Nanobody side chains against a Pseudomonas pyocin immunity protein

This site on the Pseudomonas pyocin immunity protein sets hydrophobic strand surfaces among acidic and basic side chains. A nanobody has to cover the nonpolar parts without burying a charge that has no partner.

Target sequence: MTVSIIDYINGLGKRWRVLAENGTLTNQRPVGLYAGAQVLCLFPVTGVALEFDLEDEILQRVHVITQASELRGPSYQGALPGDLDGVCNKAEVRAKLGKAVKEVGPVKLSEPVGMVGGWDGFHYAMKDGEVLFLMVRYTLSDSVESITFEKARALQH

Starting nanobody: QVQLVESGGGSVQAGGSLRLSCVASGDTLYIYAIGWFRQAPGKEREGVAALFLENGRTYYADSVKGRFTVSLDNAKNTVYLQMNSLKPEDTALYYCAARFDSMFPKNVFDLMEYWGQGTQVTVSA

Backbone model:
Amino acid sequence: MTVSIIDYINGLGKRWRVLAENGTLTNQRPVGLYAGAQVLCLFPVTGVALEFDLEDEILQRVHVITQASELRGPSYQGALPGDLDGVCNKAEVRAKLGKAVKEVGPVKLSEPVGMVGGWDGFHYAMKDGEVLFLMVRYTLSDSVESITFEKARALQH
Amino acid sequence: QVQLVESGGGSVQAGGSLRLSCVASGDTLYIYAIGWFRQAPGKEREGVAALFLENGRTYYADSVKGRFTVSLDNAKNTVYLQMNSLKPEDTALYYCAARFDSMFPKNVFDLMEYWGQGTQVTVSA
């Protein structure tokens, strides 16, 4: 059976072991990628990274790279969920998802990365009532570079 | 936009202590990490300590581990760097920086998006 991006997104909040036991993931354990990493990562398919908490191994984020780059690596070539499938640029994203809850314009990161196009954050309601936070990252030409899916944080002030 | 303002720098004798503050203002929701960096004259800027806001975990560069402590006061939107047992080698301009991008970097201190102006720390022998 083919595992889709929606299956990974539905795994948010579940422990790695649960996802391995229910067939969403193989038995390959997530690993830390660098000294001081606060997360463990798996790359189940090209262009998709799953990020687990270091201690309780709960799936916290699903990263989907939609345009290959030195910073983000190779792109995912499959379909995106529902209203995000086929969306290529900032204007289309905003038309589909509505008003961003956070907008960040171009920023300069250290070399060799340099200037990047920024990102929009959206609250996205799932059919079951769960609210996700989506970070949609853009290139300097406003094309979609990557999308991160995570559970929306409870507001703390 | 997020604005970061450091304070608390100054001069101190070796063995002394200072506490730096980094006040964050503006749209601070979803900050992923706050880091402290330093740059001594003629040297490259280096990461010193990081605080991950999601879980409160911290990371320290080897050169400061055991001497420096980072902490958060949510009510004041302020991150502190407590610097103890200061050495002349700690003399530097200290910056705080914030990252919203949650995608994992190659280094814990990479991908900082917003920077403060810096505050000077001078440790005399």
């Amino acid at each position: 059976m083919t595992v889709s991006i929606i299956d990974y997104i539905n795994g948010l909040g579940k422990r790695w072991r649960v996802l391995a036991e229910n067939g969403t993931l193989t038995n390959q354990r997530p690993v830390g990628l660098y000294a001081g990493a606060q997360v463990l990562c798996l790359f189940p398919v090209t262009g998709v990274a799953l990020e687990f908490d270091l201690e309780d191994e709960i799936l916290q984020r699903v990263h989907v790279i939609t345009q290959a780059s030195e910073l983000r690596g190779p792109s995912y070539q499959g379909a995106l969920p529902g209203d995000l499938d086929g969306v290529c640029n900032k204007a289309e994203v905003r038309a589909k998802l509505g008003k961003a809850v956070k907008e960040v314009g171009p920023v300069k990161l250290s070399e060799p990365v340099g200037m990047v196009g920024g990102w929009d954050g959206f609250h996205y309601a799932m059919k079951d009532g769960e609210v996700l936070f989506l970070m949609v990252r853009y290139t300097l030409s406003d094309s979609v570079e990557s999308i991160t899916f995570e559970k929306a944080r409870a507001l703390q002030h | 936009q997020v604005q970061l303002v450091e304070s608390g720098g100054g001069s101190v004798q070796a063995g002394g202590s200072l506490r730096l503050s980094c006040v964050a203002s503006g749209d601070t929701l979803y900050i992923y990490a706050i880091g402290w960096f330093r740059q001594a004259p003629g040297k490259e800027r280096e990461g010193v300590a990081a605080l991950f806001l999601e879980n409160g975990r911290t990371y320290y560069a080897d050169s400061v581990k055991g001497r420096f402590t980072v902490s958060l006061d949510n009510a004041k939107n302020t991150v502190y760097l407590q610097m103890n047992s200061l050495k002349p080698e700690d003399t530097a301009l200290y910056y705080c920086a914030a990252r919203f991008d949650s995608m994992f970097p190659k280094n814990v201190f990479d991908l900082m998006e917003y920077w403060g102006q810096g505050t000077q720390v001078t440790v005399s022998a």

All structures and outcomes here come from prediction, and none from experiment. Numbering is sequential along each chain, without an antibody scheme. Every swap is made in the nanobody and compared with the baseline, the best design up to that point.

F52S replaces a CDR2 ring that rests against target Q38. The calculation disfavors it. Serine makes no lasting contact, and the salt bridge from binder D101 to target R72 also goes. The ring probably supplies coverage that a short side chain cannot.

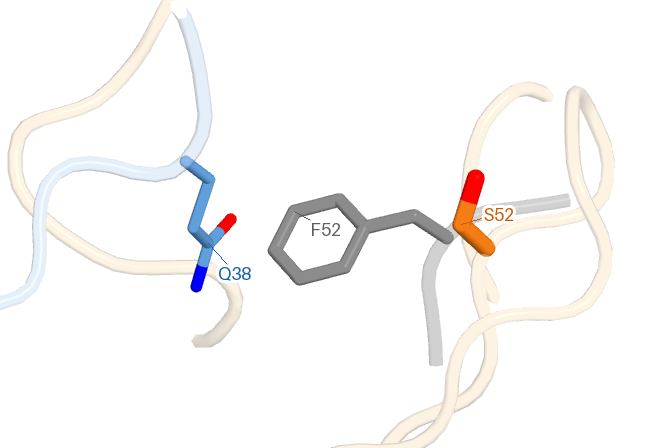
F52S beside target Q38, with the old side chain gray, the new one orange and target residues blue. Here and below, any dashes link polar atoms that lie close in one sampled model; the text goes by what most predictions agree on, which may be fewer bonds.

Y59I changes another CDR2 aromatic, which lies over target G36. The calculation is indifferent, so the baseline stays. Isoleucine meets target Q38 instead, apparently an even trade.

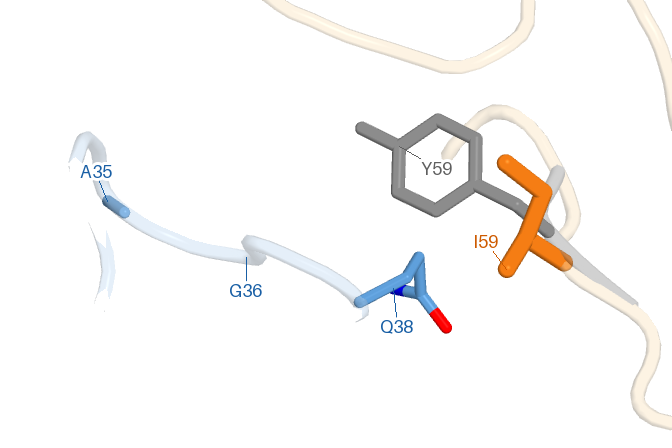
Y59I with target A35, G36 and Q38.

Y30W alters a CDR1 tyrosine that hydrogen-bonds to target H123 and contacts F133 and R153. This variant is disfavored. Tryptophan keeps the latter contacts and reaches target V101 and K102, but the H123 bond disappears. Extra surface seems a poor substitute for the hydroxyl.

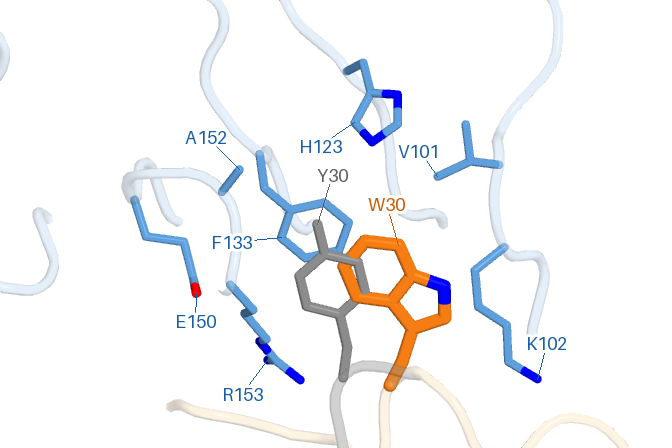
Y30W with target K102, H123, F133 and R153.

Y59M puts a flexible chain in place of the ring over target G36. The calculation sees no real difference. Methionine only grazes target Y34, suggesting that this position contributes little.

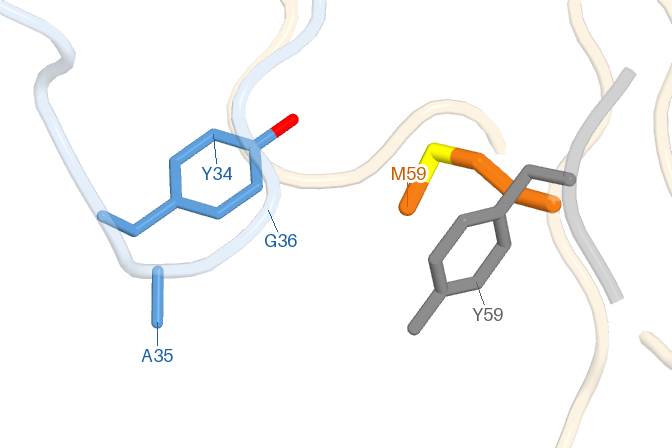
Y59M with target Y34, A35 and G36.

D27V replaces the CDR1 aspartate that holds target K102 through a salt bridge and a backbone hydrogen bond. The swap is disfavored by the calculation. Valine still touches the lysine but loses both polar links, so charge pairing likely matters here.

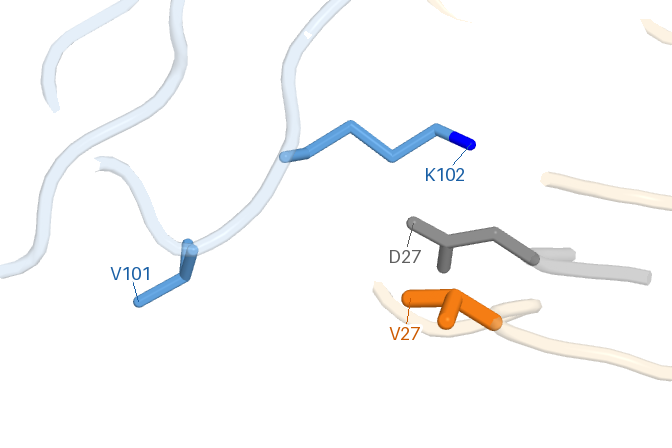
D27V with target V101 and K102.

F100S exchanges a CDR3 phenylalanine that leans against target K102 and W119. The calculation favors it, and it becomes the baseline. Serine hydrogen-bonds to W119, while binder Y30 gives up target H123 and moves against K102 and W119. Binder L111 gains a backbone hydrogen bond to target S110. The ring may have crowded this spot, keeping the loops from settling.

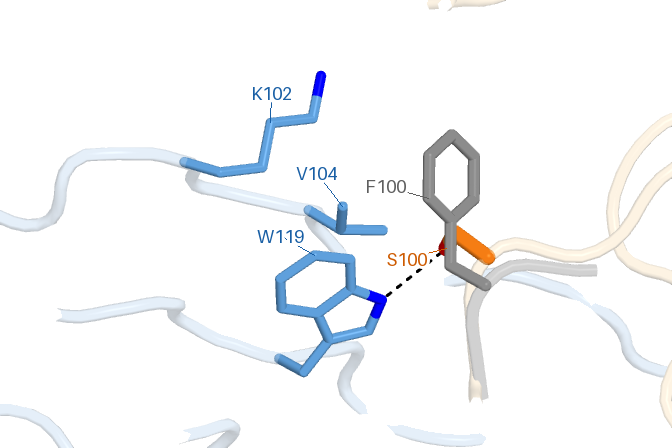
F100S with target K102, V104 and W119.

M112Y changes a CDR3 residue whose links to target S110 are backbone hydrogen bonds. This variant is favored and carried forward. Tyrosine keeps the same bonds, so its own contacts do not explain the gain. The effect may be indirect, since binder Y30 recovers its bond to target H123 and adds one to the R153 backbone.

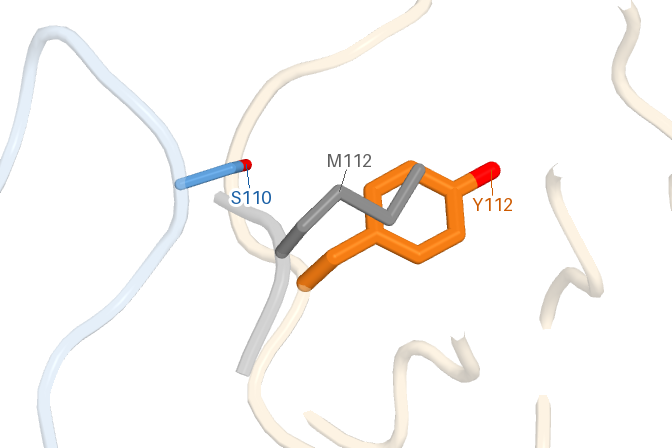
M112Y with target S110.

Y32F removes the hydroxyl from a CDR1 tyrosine that touches target R61 and hydrogen-bonds to E150. The calculation disfavors the change. Phenylalanine keeps R61 but loses E150, and binder Y30 loses its bonds to target H123 and R153. The hydroxyl probably both satisfies the carboxylate and helps position CDR1.

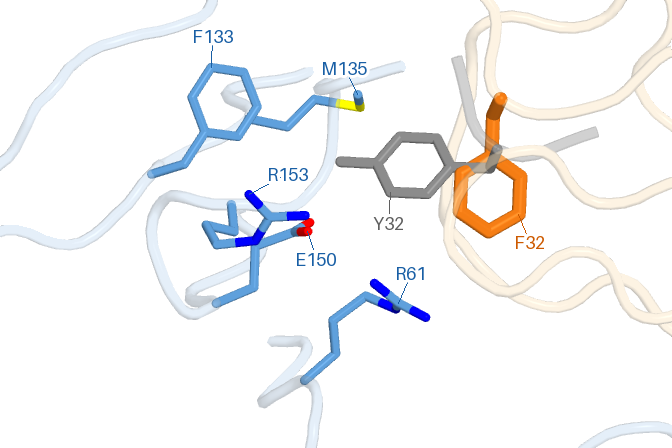
Y32F with target R61, E150 and R153.

I31W enlarges a CDR1 residue that only brushes target K102 and R153. The result is neutral, and isoleucine stays. The variant has a backbone hydrogen bond to R153, but the large ring finds no steady contact, which may be why it adds nothing.

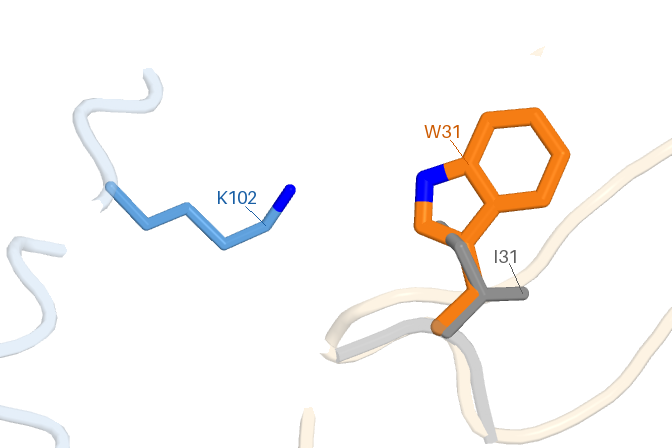
I31W with target K102.

Y30H replaces the tyrosine now bonded to target H123 and the R153 backbone. It is disfavored by the calculation. Histidine still lies against target F133 and R153 but makes neither hydrogen bond. Like tryptophan, it presumably cannot put a polar group where tyrosine does.

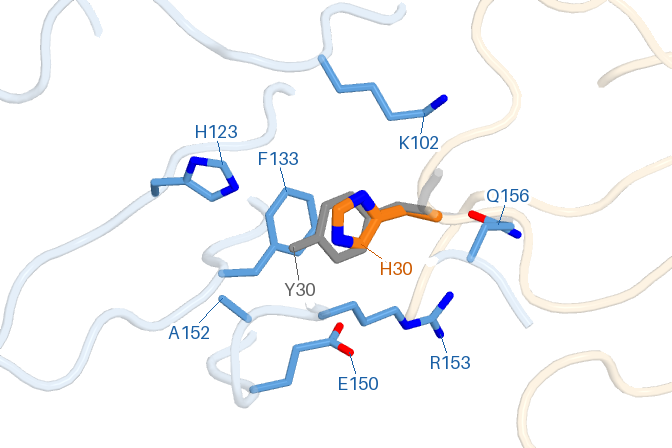
Y30H with target H123, F133 and R153.

E113Y changes a CDR3 glutamate lying against target V107 and W119. The calculation rates it level with the baseline, which is kept. Tyrosine spreads over target V104, V107 and L109, yet this broader hydrophobic contact brings no predicted benefit.

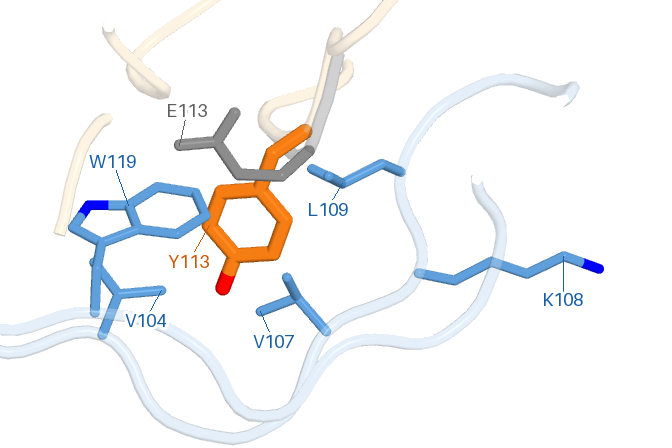
E113Y with target V104, V107, L109 and W119.

D110N neutralizes a CDR3 aspartate in only glancing contact with target S110, E111 and P112. The calculation strongly disfavors it. Asparagine just skims target L71, and the nanobody shifts, bringing its framework against target Y34 and A35 and breaking the hydrogen bonds of binder Y30. The aspartate's sparse contacts cannot explain this, though its charge might help shape CDR3.

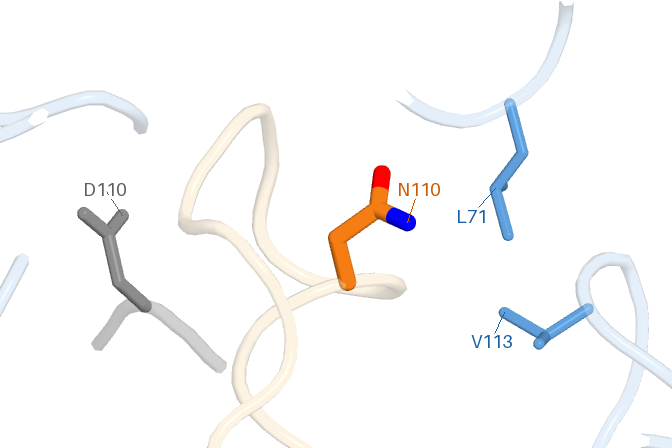
D110N with target L71 and V113, the old binder laid onto the new pose.

E54Y replaces a CDR2 glutamate that forms salt bridges with target R61 and R153, close to the like-charged E150. This swap is heavily disfavored. Tyrosine makes only faint contacts around target Q38 and R61, and binder Y30 again loses its hydrogen bonds. Pairing with the arginines appears to outweigh any repulsion from E150.

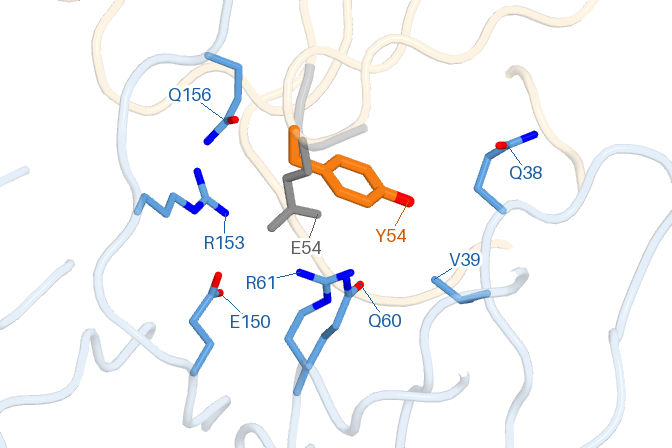
E54Y with target Q38, R61, E150 and R153.

F104K puts a charge in place of the CDR3 ring nestled among target L33, C41, F43, A49 and H63. The calculation disfavors it. Lysine gains a salt bridge with target E51 and a backbone hydrogen bond to Y34, but leaves the hydrophobic cluster and approaches the positive R61. The new polar links probably cannot repay the lost burial.

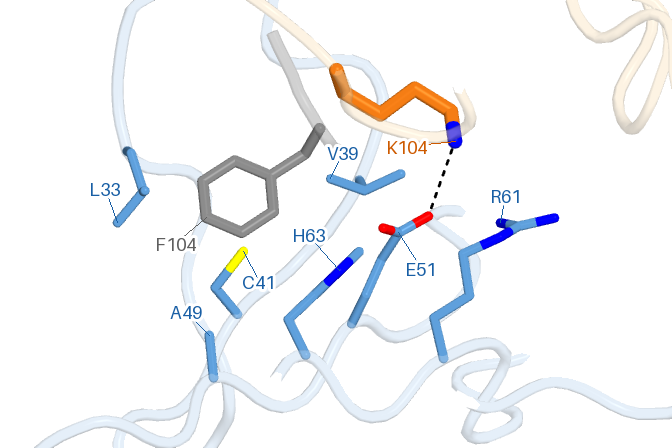
F104K with target L33, C41, A49, E51, R61 and H63.

L111E changes a CDR3 leucine held to target S110 by a backbone hydrogen bond. The variant is disfavored. Glutamate keeps that bond and pairs with target R72, but it also sits against the nonpolar L109 and V113, and binder F109 loses its own bond to S110. Shedding water from the carboxylate may cost more than the salt bridge returns.

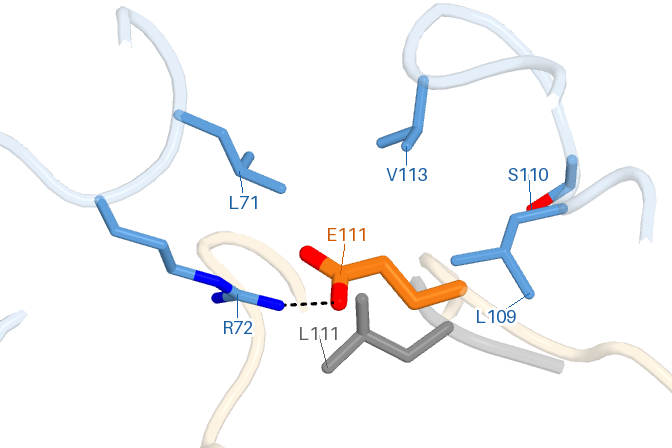
L111E with target R72, L109, S110 and V113.

E113A shortens the glutamate beside target V107 and W119. It is favored by the calculation and joins the baseline. Alanine hardly reaches the target, while binder K106 gains contact with target L71, binder D110 with target P112, and binder Y30 with target K102. Since uncharged tyrosine gave no gain here, small size probably matters, perhaps by letting the loop sit closer.

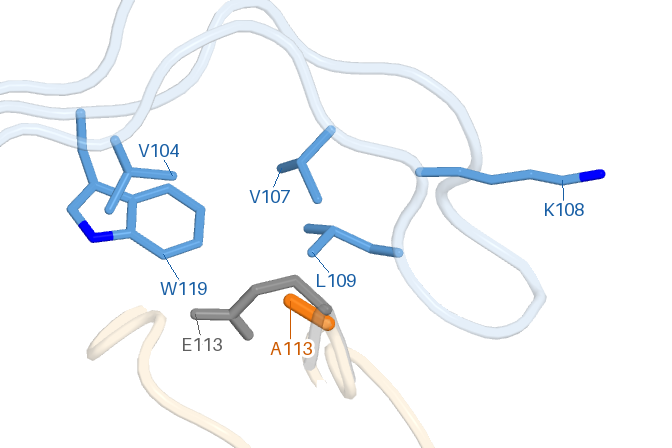
E113A with target V107, L109 and W119.

S100I replaces a serine that by now has only light contact with target W119 and M135. The calculation disfavors it by a wide margin. Isoleucine presses against W119, the nanobody moves its framework onto target Y34 and A35, and the bonds from binder Y30 to target H123 and binder Y32 to target E150 break. Together with the earlier removal of phenylalanine, this suggests little room for hydrophobic bulk.

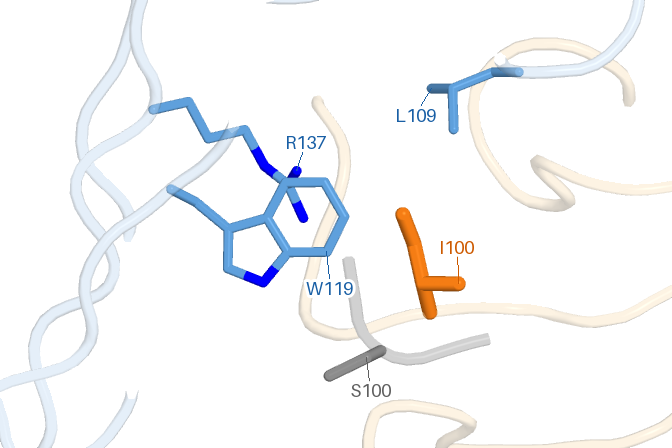
S100I with target L109, W119 and R137.

The best design carries F100S, M112Y and E113A. The calculation favors it greatly over the start and models its interface with confidence.

Final nanobody: QVQLVESGGGSVQAGGSLRLSCVASGDTLYIYAIGWFRQAPGKEREGVAALFLENGRTYYADSVKGRFTVSLDNAKNTVYLQMNSLKPEDTALYYCAARSDSMFPKNVFDLYAYWGQGTQVTVSA

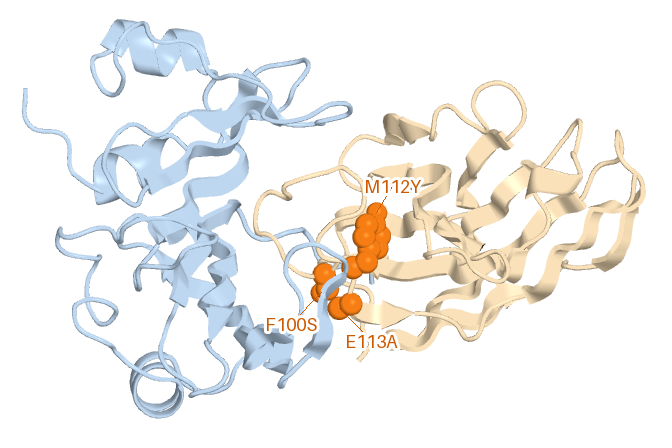
The final complex, with the target pale blue, the binder pale orange and the changed side chains as orange spheres.

The predictions favor a binder that answers this target's basic residues with acids: E54 between target R61 and R153, and D27 at target K102. They favor tyrosine at binder 30, bonding to target H123, and at binder 32, bonding to target E150. Binder F104 suits the hydrophobic cluster around target F43, and binder F52 covers target Q38. Binder R57 and D101 also form salt bridges, with target D53 and E55 and with target R137 respectively, but neither was varied.

In CDR3, the predictions favor small side chains near target W119, with serine at binder 100 and alanine at 113, along with backbone hydrogen bonds to target S110. They also prefer aspartate at binder 110 and tyrosine at 112, for reasons the direct contacts leave unclear. Binder positions 31 and 59 tolerate the swaps tried. The changes to avoid, by these calculations, are hydrophobic bulk at binder 100, loss of the acids at 27, 54 or 110, loss of the hydroxyls at 30 or 32, and a charge at 104 or 111, even one that makes a new salt bridge.